A glutamine stands out on an otherwise greasy helix of our target, a TIGR00725 family protein. Around it, leucines and valines form a nonpolar surface that continues onto neighboring strands, with charged side chains at the rim.

The target sequence: MARRLLIGVVGAGQASEKGARLAEKVGRRLAEAGAVLVCGGLGGVMEAACRGAVRAGGETIGLLPGPDPAAANDHVTLALPTGLGHARNVLIAQVSAALIAVDGEYGTLSEIAIGLKLGRPVVAIGSRWQVPGIRPVETAEEAVELALRLAEKRP

The starting design, a 65-residue minibinder: DPNSEYLSEAGQLFYQLIALYIDDEISIDRLNEVDEKAKSLNDKDKKPVRGHIKAFKKWLKRKNQ

The two are predicted to dock like this:
Amino acid sequence: MARRLLIGVVGAGQASEKGARLAEKVGRRLAEAGAVLVCGGLGGVMEAACRGAVRAGGETIGLLPGPDPAAANDHVTLALPTGLGHARNVLIAQVSAALIAVDGEYGTLSEIAIGLKLGRPVVAIGSRWQVPGIRPVETAEEAVELALRLAEKRP
Amino acid sequence: DPNSEYLSEAGQLFYQLIALYIDDEISIDRLNEVDEKAKSLNDKDKKPVRGHIKAFKKWLKRKNQ
């Protein structure tokens, strides 16, 4: 199969120092594996993950909640304004073969729940949530490896 | 598709465009097909979908350079 895997990265809009480092490593490892990163295209975890991916030569898709592509962080290679507001998180989960959640806040919990509801594998680093179905891991390397393994089992 | 109940008509068109991109099936003909479907959307939803189409046309031009 020549299809590229689209992996969603979700997390806080303002990342902790640890969350940003983890997100950057996740982005780097996704790009190194040839996967395409999709996210909401804004700051925090999203920006750090995009930065890691671009520095490793990867593609990043930002599905923006508003209408202006200029709202995308500097590391989004394909900025796609949706105008869907919060509903854009459903689109992120729907297009993703798997989701990686990094250092989540309450906002991240809703994105995790959407992914699980849609039957997408959800791997979480540093998760404070004990939600049935989440695959908790401790490192960016584990997260990417597991997400890609689970994503490759999709038809 | 049981997951389609979570996306509006506009959301479904966004999904279609992204799926075409990932499957390496973006082309002017395919983008115009989606644009034709977008014409039946209300004005609020139509504008963002056409924004996606415009972005993919720009992406296609850059890829072919």
């Amino acid at each position: 199969m020549a299809r590229r895997l689209l992996i969603g990265v979700v997390g806080a809009g303002q990342a902790s120092e640890k969350g940003a480092r983890l997100a950057e490593k996740v982005g780097r490892r996704l790009a190194e594996a040839g996967a395409v990163l999709v996210c909401g295209g804004l700051g925090g975890v999203m920006e750090a993950a995009c930065r890691g991916a671009v520095r490793a030569g990867g593609e990043t898709i930002g599905l923006l909640p508003g209408p202006d592509p200029a709202a995308a962080n500097d590391h989004v290679t394909l900025a796609l304004p949706t105008g869907l507001g919060h509903a854009r998180n459903v689109l992120i989960a729907q297009v993703s073969a798997a989701l990686i959640a990094v250092d989540g806040e309450y906002g991240t919990l809703s994105e995790i729940a959407i992914g699980l509801k849609l039957g997408r594998p959800v791997v979480a680093i540093g998760s404070r949530w004990q939600v049935p179905g989440i695959r908790p891991v401790e490192t960016a390397e584990e997260a990417v490896e597991l997400a890609l393994r689970l994503a490759e089992k999709r038809p | 598709d049981p997951n389609s109940e979570y996306l509006s008509e506009a959301g479904q068109l966004f999904y279609q465009l992204i799926a075409l991109y990932i499957d390496d099936e973006i082309s002017i003909d395919r983008l115009n097909e989606v644009d034709e479907k977008a014409k039946s959307l209300n004005d609020k939803d139509k504008k963002p979908v056409r924004g996606h189409i415009k972005a993919f046309k720009k992406w296609l031009k850059r890829k072919n350079q």

All structures and binding effects here are computed, and none is measured. Each variant makes one swap in the working design, the best so far, and is compared with it.

## Variant 1: Tyr6→Leu

Tyr6, in the binder's opening loop, rests against the target's Lys117 and Leu118. Our model estimates that Tyr6→Leu diminishes binding. It cannot place the variant reliably, so there are no new contacts to read. Leucine is still hydrophobic, but may lack the reach and flat face needed to cover those side chains. Tyr6 stays.

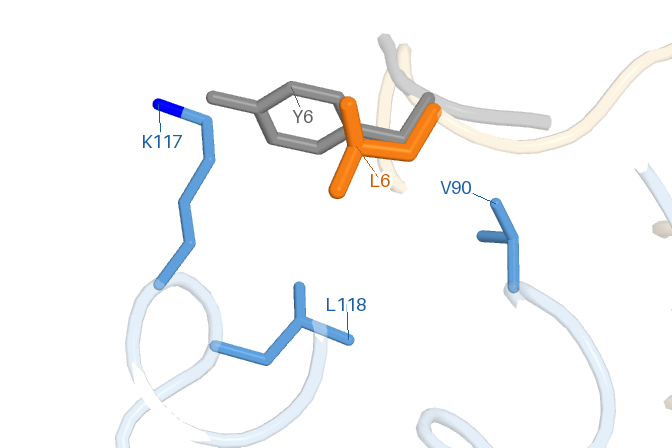
Tyr6→Leu near the target's Val90, Lys117 and Leu118, with the old side chain in gray, the new one in orange and target residues in blue. These views use one predicted model apiece and draw its polar contacts as dashes; the text follows the consensus of the predictions, so the two can differ.

## Variant 2: Tyr21→Trp

Tyr21, on the binder's first helix, hydrogen-bonds to the target's Glu59 and lies against Ile61 and Leu78. With Tyr21→Trp, the binder is predicted to bind much less tightly, and its position becomes uncertain. Tyrosine suits the border between nonpolar strands and a charged rim, offering a ring to one and a hydroxyl to the other. Tryptophan loses the hydroxyl and is probably too broad. We keep Tyr21.

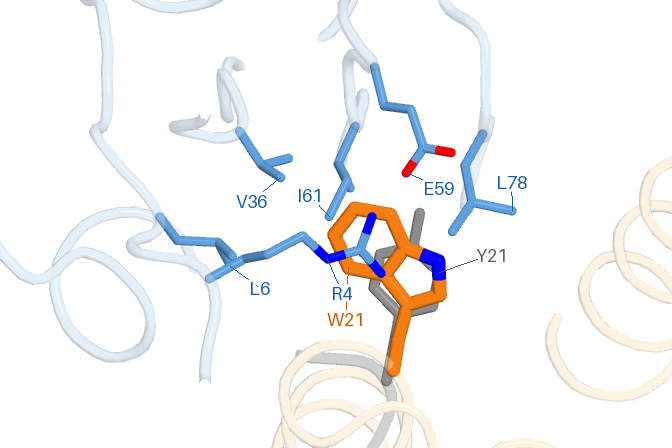
Tyr21→Trp among the target's Arg4, Leu6, Val36, Glu59, Ile61 and Leu78.

## Variant 3: Trp59→Tyr

Trp59 sits on the binder's third helix and has no lasting contact with the target. The prediction for Trp59→Tyr: a better binder. The tyrosine makes no consistent contact at this stage either, though the binder's Ile22 now reaches the target's Ile61. A smaller ring might let the helices settle differently, which would make the benefit indirect. Tyr59 joins the working design.

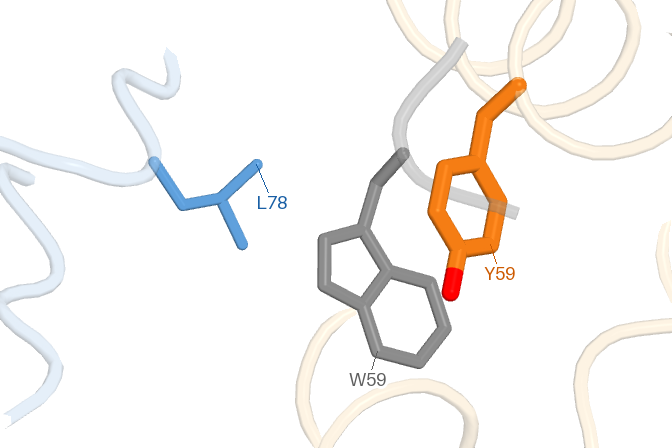
Trp59→Tyr, shown with the target's Leu78.

## Variant 4: Phe14→Val

Phe14, on the binder's first helix, leans on the target's Thr82 and Leu91. Compared with the working design, Phe14→Val produces roughly equivalent predicted binding.

The short valine only grazes Leu91, and contacts shift elsewhere. The binder's Tyr21 gains packing and hydrogen bonds with the target's Arg4, while its Ile22 leaves Arg4 and Val36 and its Tyr6 leaves Lys117. The gains and losses may simply cancel. Phe14 remains.

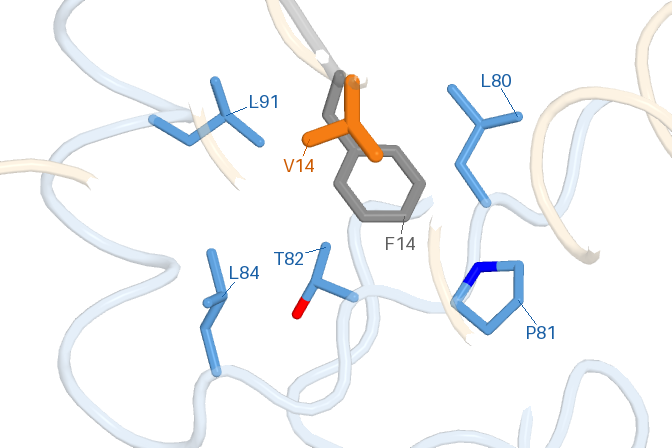
Phe14→Val beside the target's Leu80, Pro81, Thr82, Leu84 and Leu91.

## Variant 5: Phe56→Tyr

Phe56, on the binder's third helix, touches Leu78 on a target strand. Carrying Phe56→Tyr, the binder is expected to bind far worse than the working design, and no dependable arrangement emerges. The only addition is a hydroxyl. In a tight, nonpolar space, that group could clash or be buried without a hydrogen-bond partner. The swap is dropped.

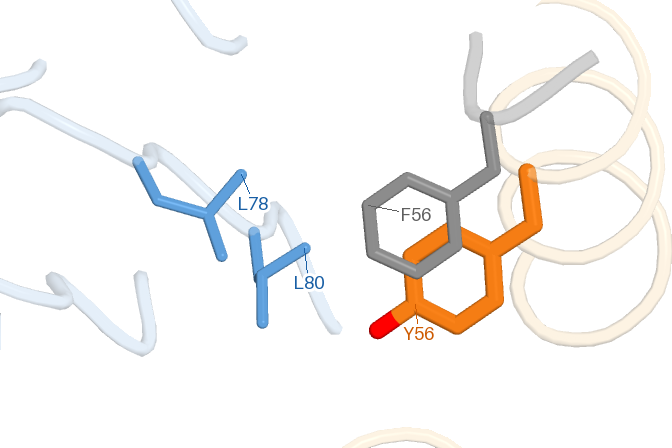
Phe56→Tyr next to the target's Leu78 and Leu80.

## Variant 6: Ile22→Val

The binder's Ile22, late in the first helix, nestles against the target's Arg4, Leu6, Val36 and Ile61, and its backbone hydrogen-bonds to Arg4. If we introduce Ile22→Val, the model predicts looser binding. Valine keeps the hydrogen bond and the packing on Arg4 and Leu6, but loses Val36 and Ile61. Isoleucine's extra carbon seems to supply the reach into this hydrophobic patch, so Ile22 stays.

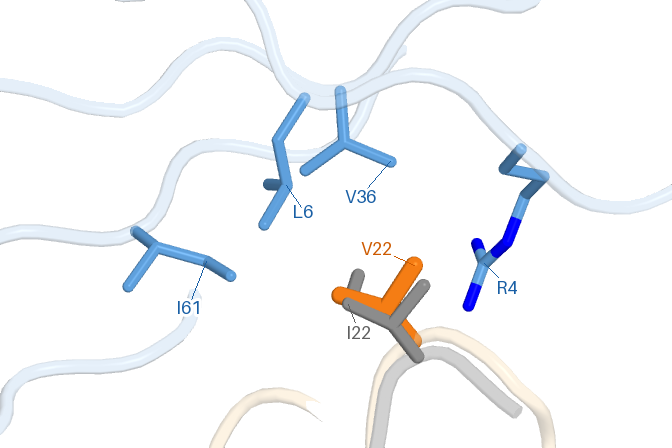
Ile22→Val against the target's Arg4, Leu6, Val36 and Ile61.

## Variant 7: Ala10→Leu

Ala10, on the binder's first helix, just brushes the target's Leu84. Our model estimates that Ala10→Leu sharply diminishes binding, and it finds no convincing way to seat the variant. A light contact does not always mean there is room to spare: leucine probably crowds the target's loop or the binder's own side chains. We keep the alanine.

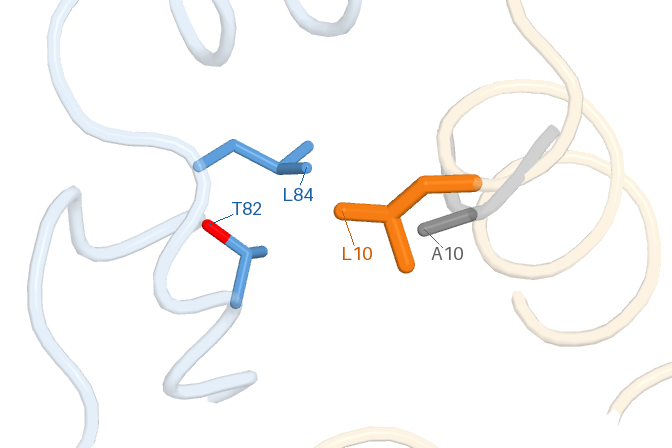
Ala10→Leu near the target's Thr82 and Leu84, with the variant laid onto the earlier design's pose.

## Variant 8: Phe56→Ile

Back on the third helix, the binder's Phe56 rests on the target's Leu78. With Phe56→Ile, the binder is predicted to hold the target far less tightly, with no trustworthy placement. Isoleucine is nonpolar, so the hydroxyl argument made for tyrosine cannot be the whole story. Together, the swaps suggest a space shaped for a plain, flat ring, which may also support the binder's fold. Phe56 is retained.

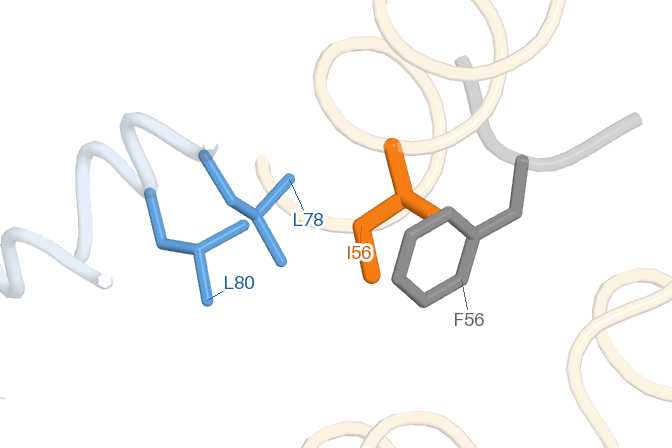
Phe56→Ile alongside the target's Leu78 and Leu80.

## Variant 9: Phe14→Ile

The binder's Phe14 still contacts the target's Thr82 and Leu91. The forecast for Phe14→Ile: a much worse binder. The model cannot settle on how this variant sits. Valine is smaller and branches in the same place, yet is tolerated, so neither the lost ring nor the branching accounts for this. The contacts leave it unexplained, and the working design is unchanged.

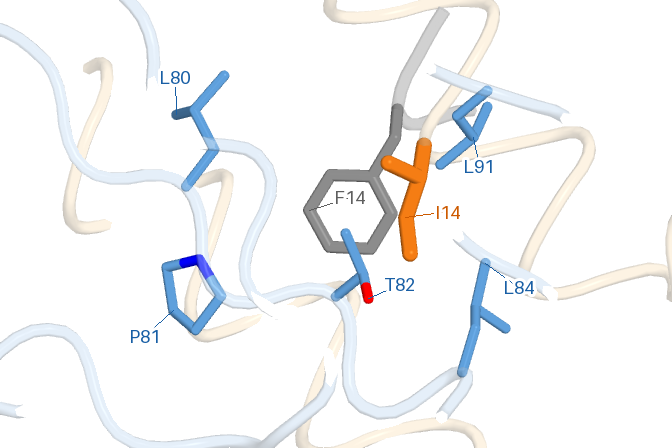
Phe14→Ile with the target's Leu80, Pro81, Thr82, Leu84 and Leu91.

## Variant 10: Tyr6→Trp

The binder's Tyr6 lies along the target's Lys117 and Leu118. Set against the working design, Tyr6→Trp produces much looser binding in the model, and the geometry of the complex is unclear. Aromatic character alone is apparently not enough. With both the smaller leucine and the larger tryptophan falling short, tyrosine's dimensions, or perhaps its hydroxyl, seem to matter. It stays.

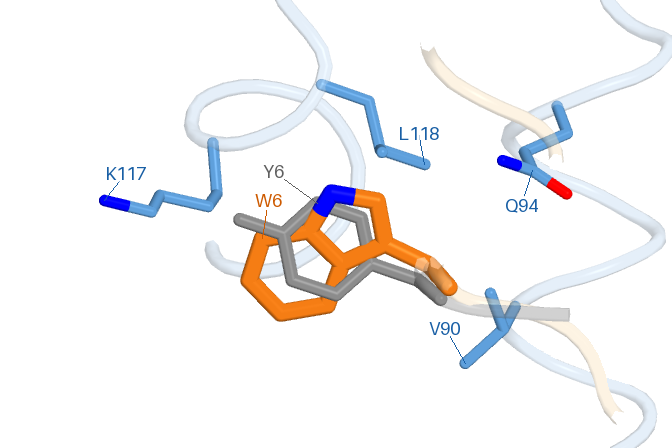
Tyr6→Trp near the target's Val90, Gln94, Lys117 and Leu118.

## Variant 11: Asp1→Glu

Asp1, at the very start of the binder, has no stable contact with the target. Carrying Asp1→Glu, the binder is predicted to bind worse than the working design. Glutamate keeps the negative charge on a longer arm and finds no partner either. The binder's Phe14 gains a contact with the target's Leu84, which does not explain the decline. We discard the swap.

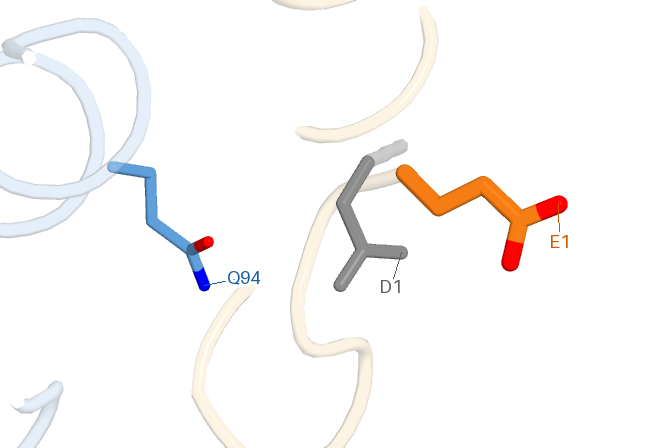
Asp1→Glu, shown with the target's Gln94.

## Variant 12: Asp1→Leu

The same unengaged Asp1 now trades its charge for a hydrocarbon side chain. If we introduce Asp1→Leu, we see tighter predicted binding, and Leu1 enters the working design.

The leucine itself stays clear of the target. Elsewhere, the binder's Phe14 picks up the target's Leu84, and its Tyr21 gains packing and a backbone hydrogen bond with Arg4. Meanwhile, its Tyr6 loses Lys117 and its Leu7 loses Val90 and Leu91. The Leu84 contact also appears with glutamate, so it is unlikely to be the cause. Removing the charge may change how the opening loop sits, but the contacts do not settle it.

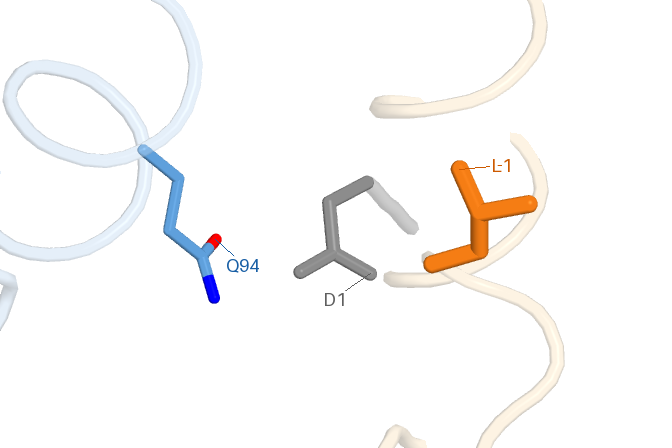
Asp1→Leu, shown with the target's Gln94.

## Variant 13: Arg62→Asn

Arg62, near the end of the binder's third helix, forms a salt bridge with the target's Glu59 and a hydrogen bond to the backbone of Thr77. Our model estimates that Arg62→Asn greatly weakens binding. The short, neutral asparagine keeps neither interaction. The binder's Tyr21 gains a hydrogen bond to Glu59, apparently a poor substitute. Arginine's length and positive charge probably both count here, and we keep it.

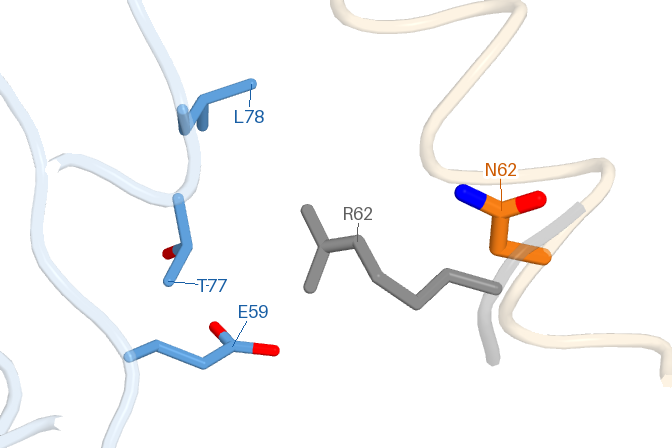
Arg62→Asn facing the target's Glu59, Thr77 and Leu78.

## Variant 14: Pro48→His

Pro48, on the binder's third helix, sits against Thr82 in a target loop. With Pro48→His, the binder is expected to bind less tightly.

Histidine hardly reaches Thr82, the binder's Phe14 loses Thr82 and Leu84, and its Ile18 loses the target's Leu63. New contacts from the binder's Pro2 and Tyr15 to the target's Gln94, and from its Tyr21 to Glu59, do not appear to compensate. Compact proline may let the binder approach this loop more closely. Pro48 stays.

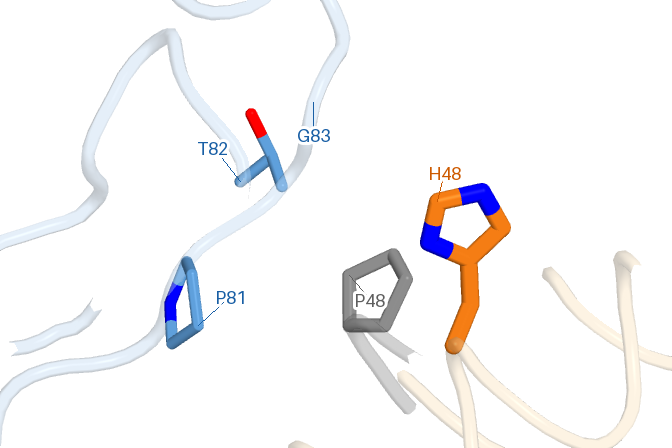
Pro48→His beside the target's Pro81, Thr82 and Gly83.

## Variant 15: Phe14→His

In the current working design, the binder's Phe14 touches the target's Thr82, Leu84 and Leu91. The computed verdict on Phe14→His: a better binder, which becomes the working design.

Histidine gives up Leu91, but stays against Thr82 and Leu84 and adds a hydrogen bond to the Thr82 backbone. The binder's Pro48 gains the target's Pro67 and Gly83, and its Leu7 regains Val90. On the other side of the ledger, its Ile18 loses Leu80 and its His52 loses a hydrogen bond to the Pro81 backbone. Loops often leave backbone groups available, and histidine likely benefits from a bond that phenylalanine, valine and isoleucine side chains cannot make.

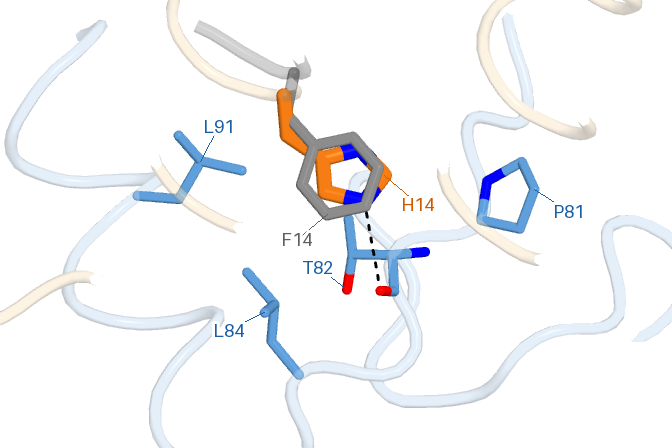
Phe14→His among the target's Pro81, Thr82, Leu84 and Leu91.

## Variant 16: Asp24→His

Asp24, in the loop after the binder's first helix, makes a salt bridge with the target's Arg4. Relative to the working design, Asp24→His produces about the same modelled binding. Histidine lies against the target's Met1 and Arg4, and hydrogen-bonds to Arg4 and the backbone of Ala2. These contacts plausibly just make up for the lost charge pair. Asp24 remains.

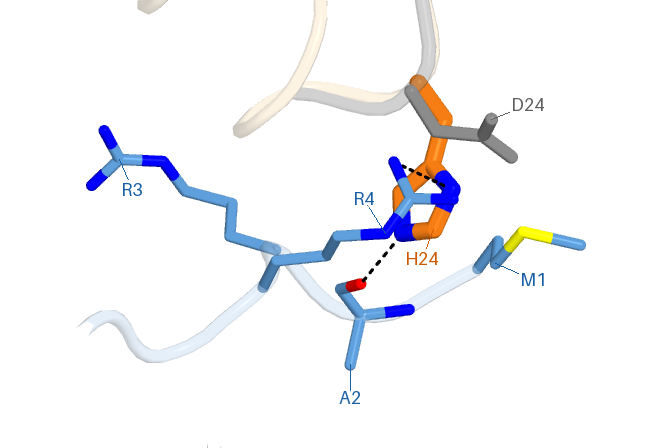
Asp24→His near the target's Met1, Ala2, Arg3 and Arg4.

## Variant 17: Asn3→Asp

Asn3, in the binder's opening loop, touches the target's Gln94 and Leu118 in the starting design but by now has no persistent contact. Carrying Asn3→Asp, the binder is predicted to bind much like the working design. Aspartate forms a salt bridge with the target's Arg120 and rests on Gln94, with a hydrogen bond from its own backbone. Ordering a flexible loop and shedding water may cost as much as these contacts earn. We keep Asn3.

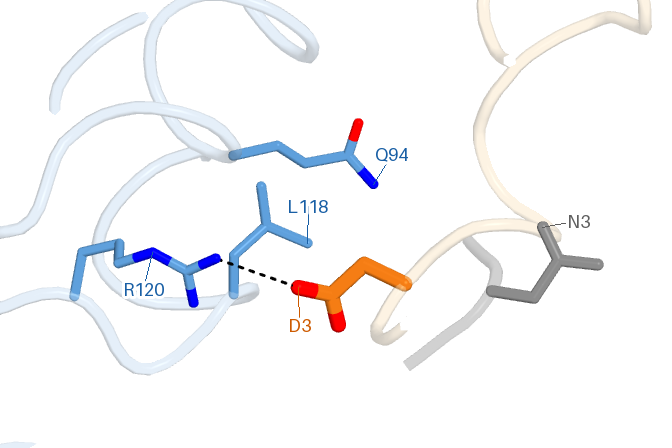
Asn3→Asp with the target's Gln94, Leu118 and Arg120, the old binder laid onto the new pose.

## Variant 18: Ile18→Val

Ile18, on the binder's first helix, meets the target's Leu63, Leu91 and Val95. If we introduce Ile18→Val, predicted binding holds roughly steady. Valine keeps only Val95, and the contacts do not show why that loss costs so little when the same trim hurts at binder position 22. With nothing clearly gained, Ile18 stays.

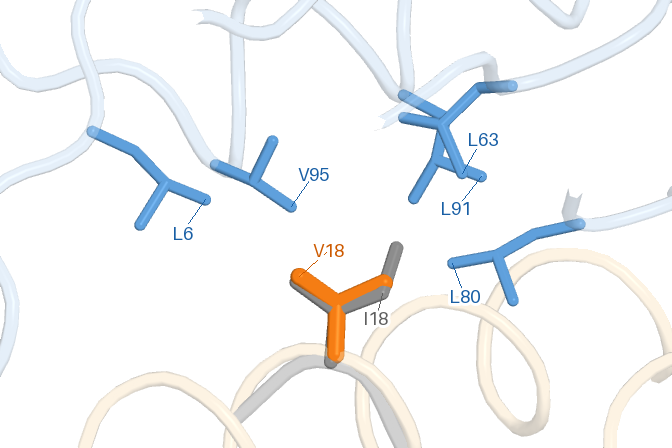
Ile18→Val among the target's Leu6, Leu63, Leu80, Leu91 and Val95.

## What this target wants

The best design overall is variant 15, which carries Asp1→Leu/Phe14→His/Trp59→Tyr. It is predicted to bind far better than the starting design, and the model is confident in its interface.

The final sequence: LPNSEYLSEAGQLHYQLIALYIDDEISIDRLNEVDEKAKSLNDKDKKPVRGHIKAFKKYLKRKNQ

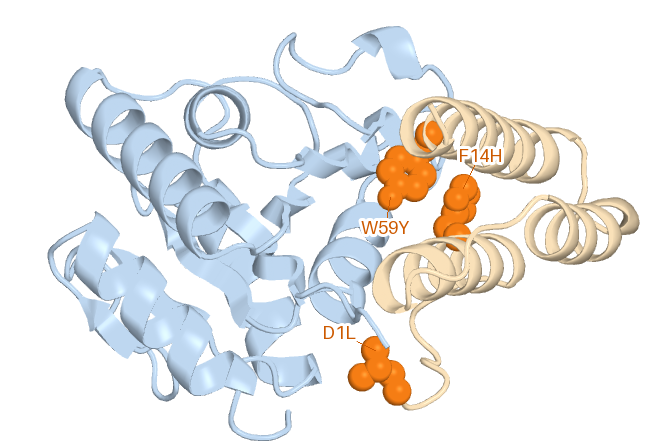
The final complex, with the target in pale blue, the binder in pale orange and side chains that differ from the start as orange spheres.

The predictions favor a closely fitted hydrophobic center. The binder's Leu7, Tyr15 and Ile18 cover the target helix around Gln94, with valine tolerated at position 18. Toward the strands, they favor isoleucine's reach at binder position 22, tyrosine at 21 and phenylalanine at 56, which ends up on the target's Leu80. Tyrosine is also preferred at binder position 6, against Leu118.

Beside the target's Thr82 loop, the model favors compact residues, the binder's Ala10 and Pro48, along with His14, which both packs and bonds to the backbone. At the rim, it favors the binder's Arg62 opposite Glu59. The binder's Asp23 and Asp24 pair with the target's Arg3 and Arg4, though histidine does about as well at 24. Leucine is preferred at binder position 1, without direct contact, and tyrosine at 59, which hydrogen-bonds to Arg4 in the final complex. The binder's Lys63 sits near that same arginine, a possible repulsion left untested.

The predictions argue against tryptophan at binder positions 6 and 21, extra bulk at 10 and 48, isoleucine at 14, tyrosine or isoleucine at 56, and an acid at 1. They also disfavor shorter side chains at 6, 22 and 62, where reaching the target appears to matter.